# Design review: a minibinder against a Gemmatimonadota DinB family protein

The binder covers a surface of this DinB family protein where helices present aromatic side chains, histidines and an arginine. Loops border that patch, one rich in proline and two largely polar.

Target sequence: MHDRLETIAATLRSNEQVFRGALADVTDTAWLHRSGEANHLAFLATHLVGARHYVVRFTGGTSTDPLEVYHGGARNIDQIDRFPSPQETLGAWNEVAPILQDALDAVTGEFLDEDSGVPFPTPGPTRLDALIFLAQHEAYHLGQMGLLRRISGLPAAEWR

Starting binder, 91 residues: MMSREEREVRELLEEAAELASLEDIKRLLFKILVFNGGAFDLAFEAVEKLVENKKSASEILEELKDYTIDTYETRFIIENFIANARRKKRR

Modelled complex:
Amino acid sequence: MHDRLETIAATLRSNEQVFRGALADVTDTAWLHRSGEANHLAFLATHLVGARHYVVRFTGGTSTDPLEVYHGGARNIDQIDRFPSPQETLGAWNEVAPILQDALDAVTGEFLDEDSGVPFPTPGPTRLDALIFLAQHEAYHLGQMGLLRRISGLPAAEWR
Amino acid sequence: MMSREEREVRELLEEAAELASLEDIKRLLFKILVFNGGAFDLAFEAVEKLVENKKSASEILEELKDYTIDTYETRFIIENFIANARRKKRR
Repeated sequence: MHDRLETIAATLRSNEQVFRGALADVTDTAWLHRSGEANHLAFLATHLVGARHYVVRFTGGTSTDPLEVYHGGARNIDQIDRFPSPQETLGAWNEVAPILQDALDAVTGEFLDEDSGVPFPTPGPTRLDALIFLAQHEAYHLGQMGLLRRISGLPAAEWR
Repeated sequence: MMSREEREVRELLEEAAELASLEDIKRLLFKILVFNGGAFDLAFEAVEKLVENKKSASEILEELKDYTIDTYETRFIIENFIANARRKKRR
């Protein structure tokens, strides 16, 4: 692991446990409950699995998102006919974690200093800046999932 | 028919477009899409299409709605962008 990635990698490992806690004992009702304009737990969880597969590709790895069959090409929640179960989603989440770790382990300092080439909303233009944003984006949605969990009457998410 | 909340988003987008470069507007639109849960590859594609066609704020808002936009969250994102753009312009 390049030393400049250690904090980002630690953040991503912590997020893995938060995600598992957010899905712990989730009921079918809570999984698909919409609160106003907000996306529901199933949508956010599948989005985060897809986002991790994006990070794998962004860092030079390869992976296939097993949940793409549900949401591939969908631009919004209403275009998705059915969602994976919480268990299937958690399985896909656990599967991508080691793939992402391997991709991050292969990253070089030269790669991190390159312009990302895409319009990430970051103060600087590098791939390191992009990875910081991608970790922040994950934490943002995990916060939404934690709130939706509480709105549904489930106990607070625990570190898992 | 445009709601009050949608009018506020449109007006904020107009203000943002007057204050910021094209490149910074791309960053704003991308943030709006992905923080509303849009897939990254689709968000990049949408941002390029919106910017290439030089769409008005109303047209941009209509396209953004196709991506499940939370109007409260989107308003907050644009307001923060505007505040930061004004700070940069000063210094």

All structures and outcomes here come from computational prediction, and nothing has been measured in a laboratory. Mutations always refer to the binder.

## Round 1: Phe40Val/Thr68Trp

Binder Phe40 lies against target Tyr54, Leu134 and His137, while binder Thr68 only grazes the target. The pair likely disfavors complex formation strongly and is dropped.

Val40 reaches only target Tyr54, and Trp68 finds no lasting contact. Valine is probably too small for this patch, though either mutation could contribute.

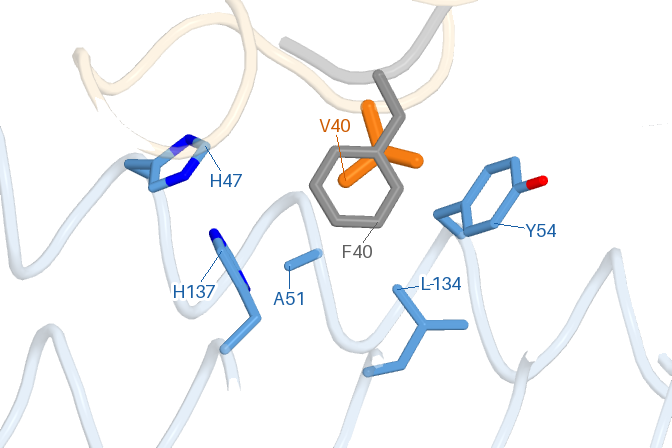
Phe40Val beside target Tyr54, Leu134 and His137, with the old side chain gray, the new one orange and target residues blue. The close-ups each come from a single predicted structure, whose polar contacts are dashed; the discussion ignores those that don't recur across predictions.

## Round 2: Asp41Met/Leu42Gln

Binder Asp41 forms a salt bridge with target Arg57, and binder Leu42 rests on target Gly73. The mutant is predicted to underperform the best design so far and is set aside.

Met41 meets target Tyr54, while Gln42 hardly engages. The new nonpolar contact may not repay the lost charge pair and packing.

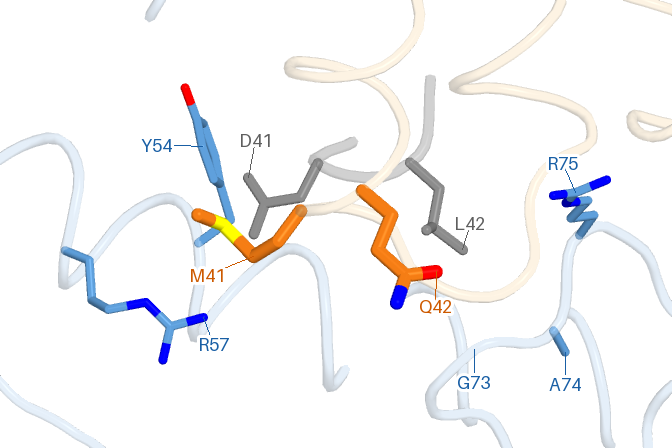
Asp41Met/Leu42Gln with target Tyr54, Arg57 and Gly73.

## Round 3: Val34His/Glu73Ile

Binder Val34 touches target Phe133 and His137, and its backbone hydrogen-bonds to target His137 and His141. Binder Glu73 bonds to target Tyr140. Should the binder carry both mutations, its predicted affinity falls sharply, so neither stays.

The binder cannot be placed reliably, leaving no contacts to interpret. Crowding by the larger, polar histidine is one possibility.

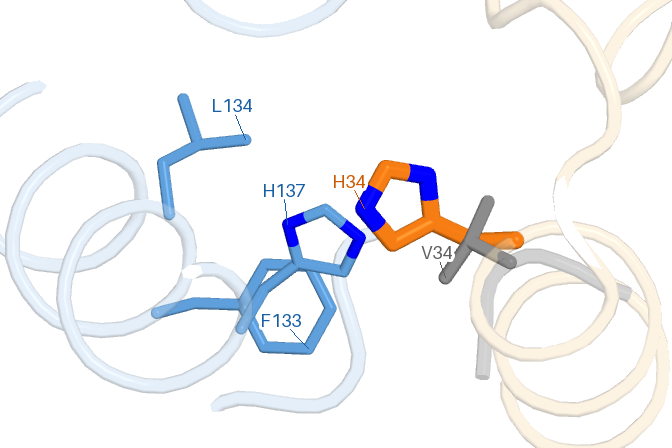
Val34His among target Phe133, Leu134 and His137.

## Round 4: Val34Ile/Tyr67Asp

Binder Val34 sits against target Phe133 and His137, and binder Tyr67 against target Arg75. The pair likely leaves complex formation about unchanged and is not adopted.

Asp67 gains a salt bridge to target Arg75 and a backbone bond to target Asn76 as binder Asp66 loses both, suggesting an even trade. Ile34 keeps target Phe133, but its backbone now bonds to target His47.

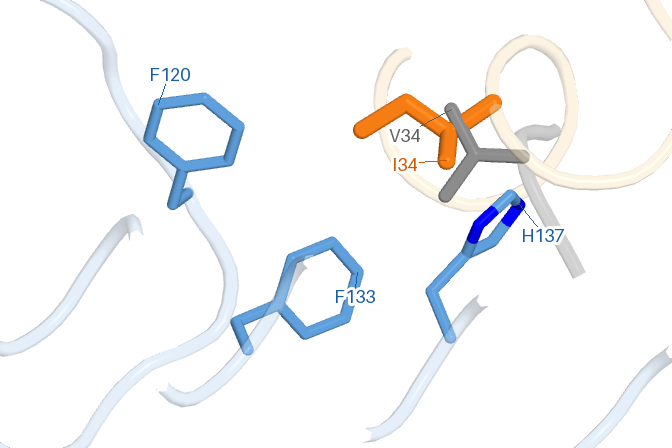
Val34Ile near target Phe120, Phe133 and His137.

## Round 5: Arg27Lys/Asp66Lys

Binder Arg27 lies along target Pro119, Phe120 and Pro121, bonding to the Phe120 backbone. Binder Asp66 pairs with target Arg75. The mutant is predicted to outperform the best design so far, and both mutations carry forward.

Lys27 keeps the packing and bonds to the backbone of target Thr122. Lys66 loses the salt bridge but retains a backbone bond to target Asn76. These contacts do not clearly explain the gain.

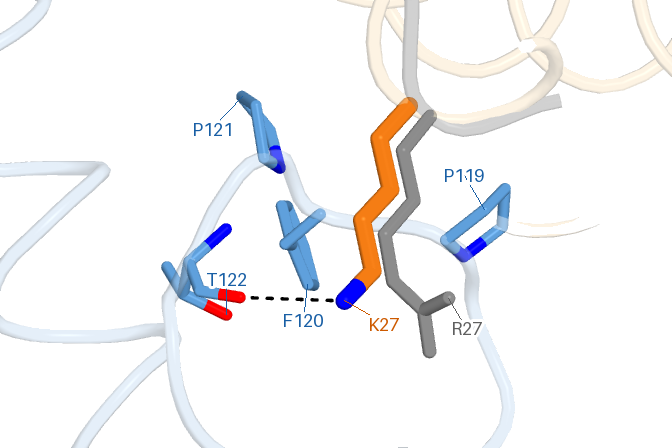
Arg27Lys along target Pro119 to Thr122.

## Round 6: Glu23Val/Lys27Trp

Binder Glu23 has no stable target partner, while binder Lys27 follows the proline-rich loop. With these mutations, affinity is expected to fall steeply, and they are discarded.

Val23 stays unengaged, and Trp27 bonds to target Phe120 in place of Thr122. Binder Lys26 loses target Pro119, and binder Asp41 loses its salt bridge, so the bulky ring may disturb the wider fit.

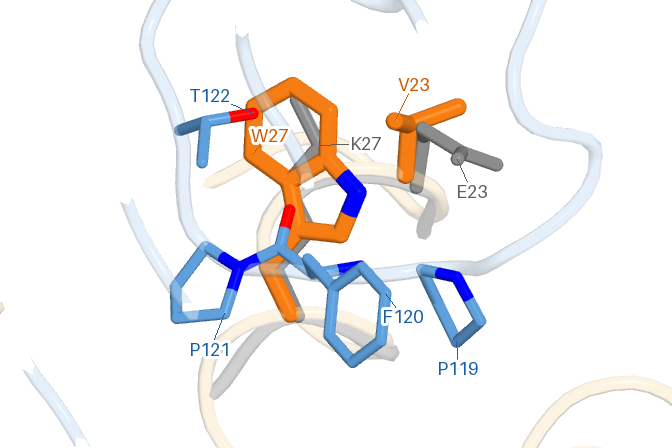
Glu23Val/Lys27Trp with target Pro119 to Thr122.

## Round 7: Gly37Trp/Leu42Val

Binder Gly37, in a loop, bonds through its backbone to target His47, and binder Leu42 touches target Gly73. The pair likely disfavors complex formation and is not kept.

Trp37 spreads over target Phe43 and Ala74 to Ile77, the His47 bond passes to binder Gly38, and Val42 loses contact. The added packing may come at the cost of a loop shape that suits glycine.

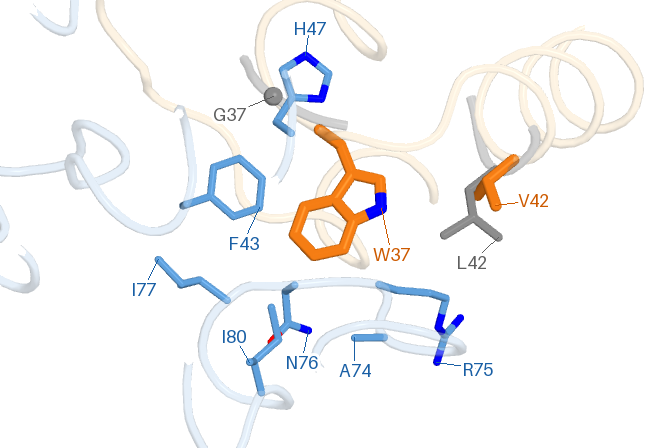
Gly37Trp/Leu42Val near target Phe43, His47 and Ala74 to Ile77.

## Round 8: Lys27Tyr/Asp70Arg

Binder Lys27 bonds to target Thr122, while binder Asp70 sits near the like-charged target Glu37. In the prediction, the mutant falls far behind the best design so far, which stands.

Tyr27 loses target Pro119 and Thr122, perhaps because a rigid ring follows the loop poorly. Arg70 touches target Glu37 but forms no salt bridge.

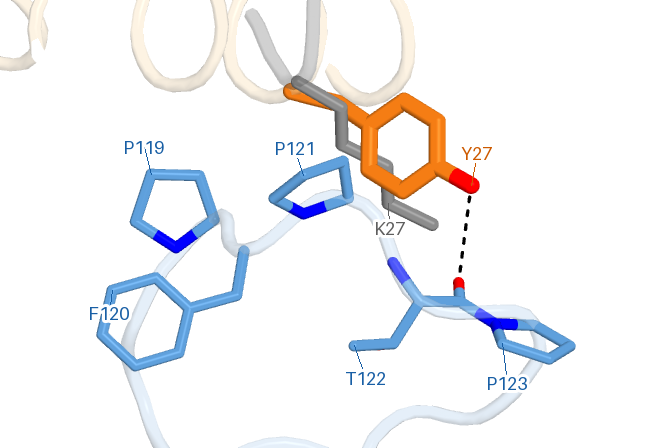
Lys27Tyr beside target Pro119 to Pro123.

## Round 9: Lys26Ile/Phe44Ile

Binder Lys26 and Phe44 both contact target Pro119, and Phe44 also covers target Val118. Should the binder carry both isoleucines, its computed affinity drops greatly, so they are rejected.

Ile26 keeps its contact, while Ile44 trades target Pro119 for Tyr54. The binder shifts, and its Val34 loses both original backbone bonds. The phenylalanine ring may help set the docking angle.

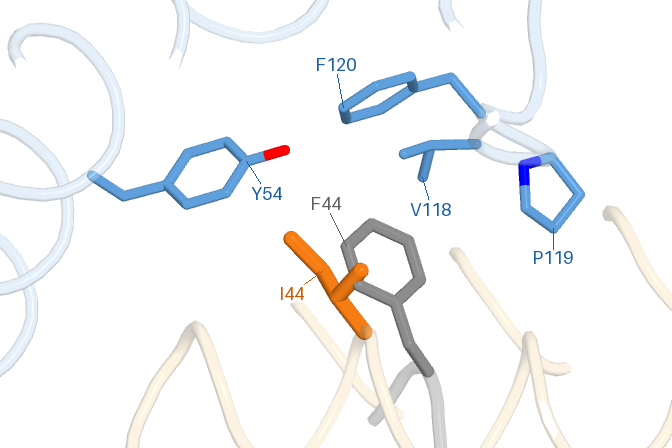
Phe44Ile with target Tyr54, Val118 and Pro119.

## Round 10: Thr68Ile/Asp70Trp

In the best design so far, binder Thr68 touches target Asn76 and Ile77, bonding to the latter's backbone. Binder Asp70 adjoins target Glu37. The pair likely disfavors complex formation heavily and is dropped.

Both new side chains merely brush the target, and binder Thr71 loses a bond to target Glu37. This binder loop seems to rely on polar contacts.

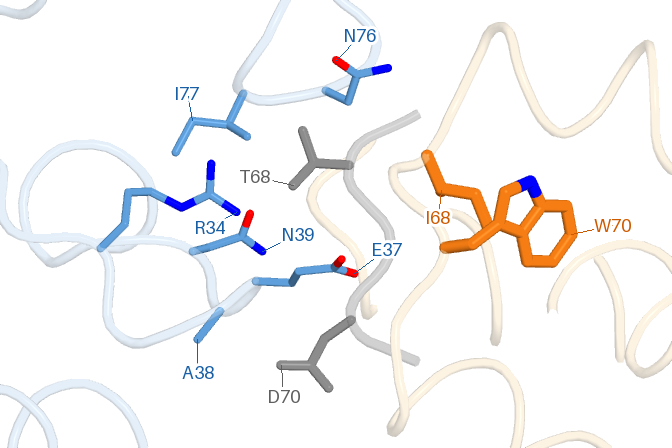
Thr68Ile/Asp70Trp near target Glu37, Asn76 and Ile77.

## Round 11: Asn36Ala/Lys66His

Binder Asn36 and Lys66 make backbone bonds to target Asn39 and Asn76, respectively. The mutant is predicted to trail the best design so far by a wide margin and is discarded.

Both bonds vanish, and His66 leans on target Arg75. The binder moves, drawing its Phe40 off target Tyr54 and Leu134. The original side chains may help position the backbone.

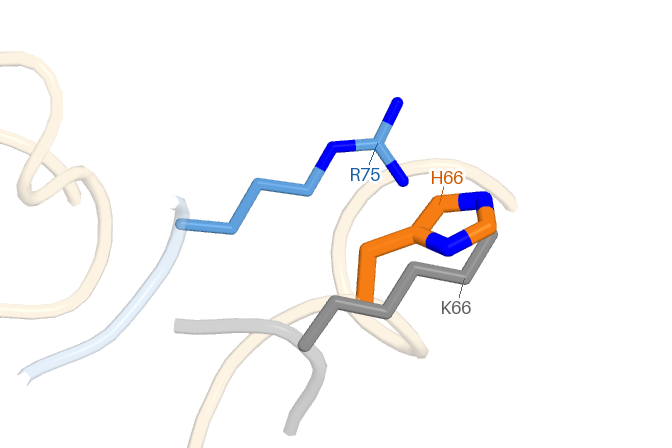
Lys66His beside target Arg75.

## Round 12: Glu23Gln/Gly37His

Binder Glu23 makes no lasting contact, and binder Gly37 bonds to target His47. With this pair, modelled affinity falls, so neither mutation is retained.

Gln23 skims target Pro119. His37 bonds to the target Ala74 backbone and touches target Arg75, but binder Val34 loses its packing against target His137 and its bond to His141. Bulk at position 37 again appears to unsettle nearby contacts.

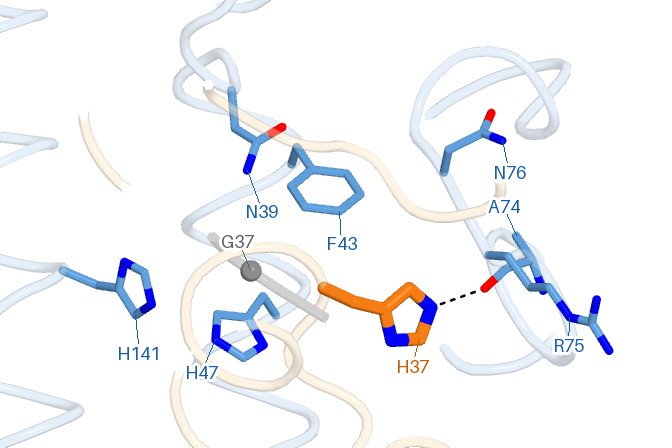
Gly37His among target His47, Ala74, Arg75 and His141.

## Round 13: Asp70Tyr/Thr71Tyr

Binder Asp70 abuts target Glu37, which binder Thr71 holds through both backbone and side chain. The two tyrosines likely have little effect on complex formation and are not carried forward.

Tyr70 removes the like-charge pairing and hydrogen-bonds to target Asn39, while Tyr71 keeps only the backbone bond. Gains and losses plausibly cancel.

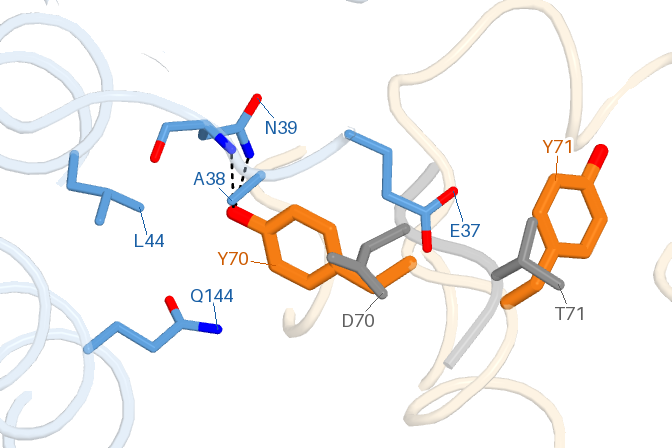
Asp70Tyr/Thr71Tyr with target Glu37, Ala38 and Asn39.

## Round 14: Phe35Met/Ile60Val

Binder Phe35 nestles against target Phe133, His137 and Tyr140, whereas binder Ile60 has no steady partner on the target. The mutant is predicted to outperform the best design so far and replaces it.

Met35 touches the same three residues, and Val60 remains unengaged. Flexible methionine may fit better among the rings, but an indirect effect of Val60 cannot be excluded.

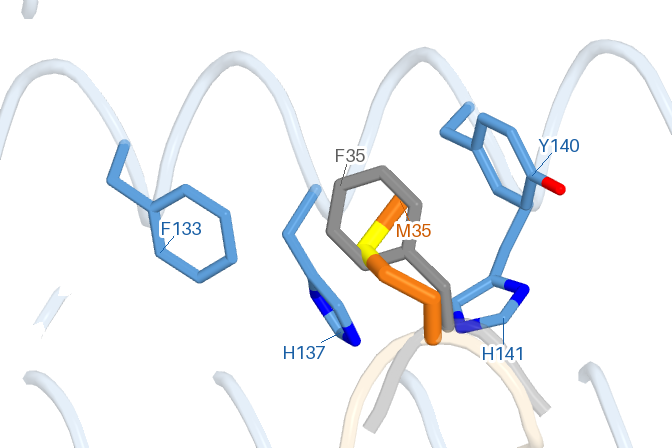
Phe35Met against target Phe133, His137 and Tyr140.

## Round 15: Val34Ile/Asp41Ser

Binder Val34 contacts target Phe133, His137 and His141. Binder Asp41 touches target Tyr54 and pairs with target Arg57. Should the binder carry these mutations, its expected affinity falls sharply, and they are left out.

Ile34 keeps the packing but loses the backbone bond to target His137, and Ser41 disengages. Since Ile34 is tolerated in round 4, the lost salt bridge is the likelier cause, although the backgrounds differ.

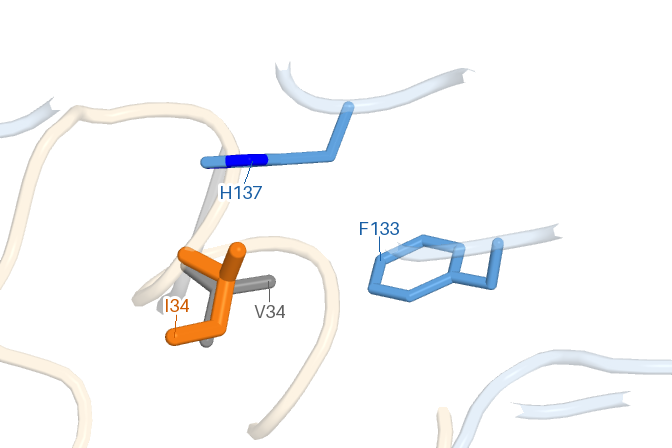
Val34Ile beside target Phe133 and His137.

## Round 16: Lys27Arg/Thr71Ala

Binder Lys27 lines the proline-rich loop, and binder Thr71 bonds to target Glu37. The pair likely disfavors complex formation and is not adopted.

Arg27 keeps the bond to target Thr122 but leaves Phe120. Binder Ala71 and Asp70 both lose target Glu37, which may account for much of the decline.

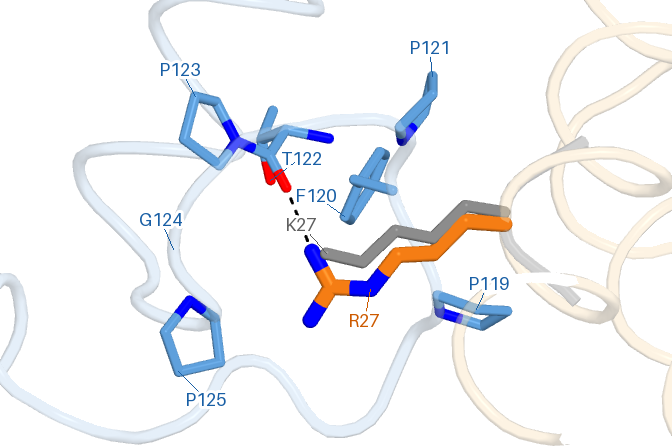
Lys27Arg along target Pro119 to Pro125.

## The resulting design

The best design overall comes from round 14 and carries Arg27Lys/Phe35Met/Ile60Val/Asp66Lys. It is predicted to bind far better than the start, with a confidently modelled interface.

Final sequence: MMSREEREVRELLEEAAELASLEDIKKLLFKILVMNGGAFDLAFEAVEKLVENKKSASEVLEELKKYTIDTYETRFIIENFIANARRKKRR

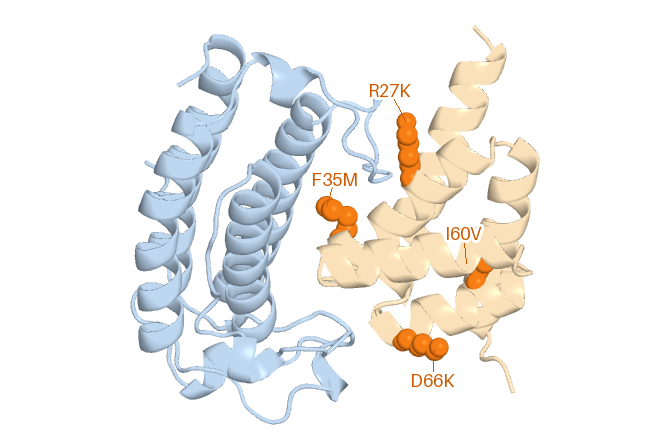
The final complex, with the target pale blue, the binder pale orange and side chains that differ from the start as orange spheres.

## What this target wants from a binder

Mutations come in pairs throughout, so single-position preferences are inferences. On the target's helices, the predictions favor a compact valine at binder position 34, methionine at 35 and phenylalanine at 40, all around target His137. They also favor aspartate at 41, facing target Arg57.

Along the proline-rich loop, they favor a flexible lysine at binder position 27 and phenylalanine at 44. Elsewhere they favor keeping the hydrogen bonds of binder Asn36, Gly37, Lys66, Thr68 and Thr71.

Designs fare worse in prediction with rings at binder positions 27 or 37, smaller branched residues at 40 or 44, neutral residues at 41, or nonpolar replacements for Thr68 or Thr71. Added contacts generally fail to compensate when existing hydrogen bonds are displaced.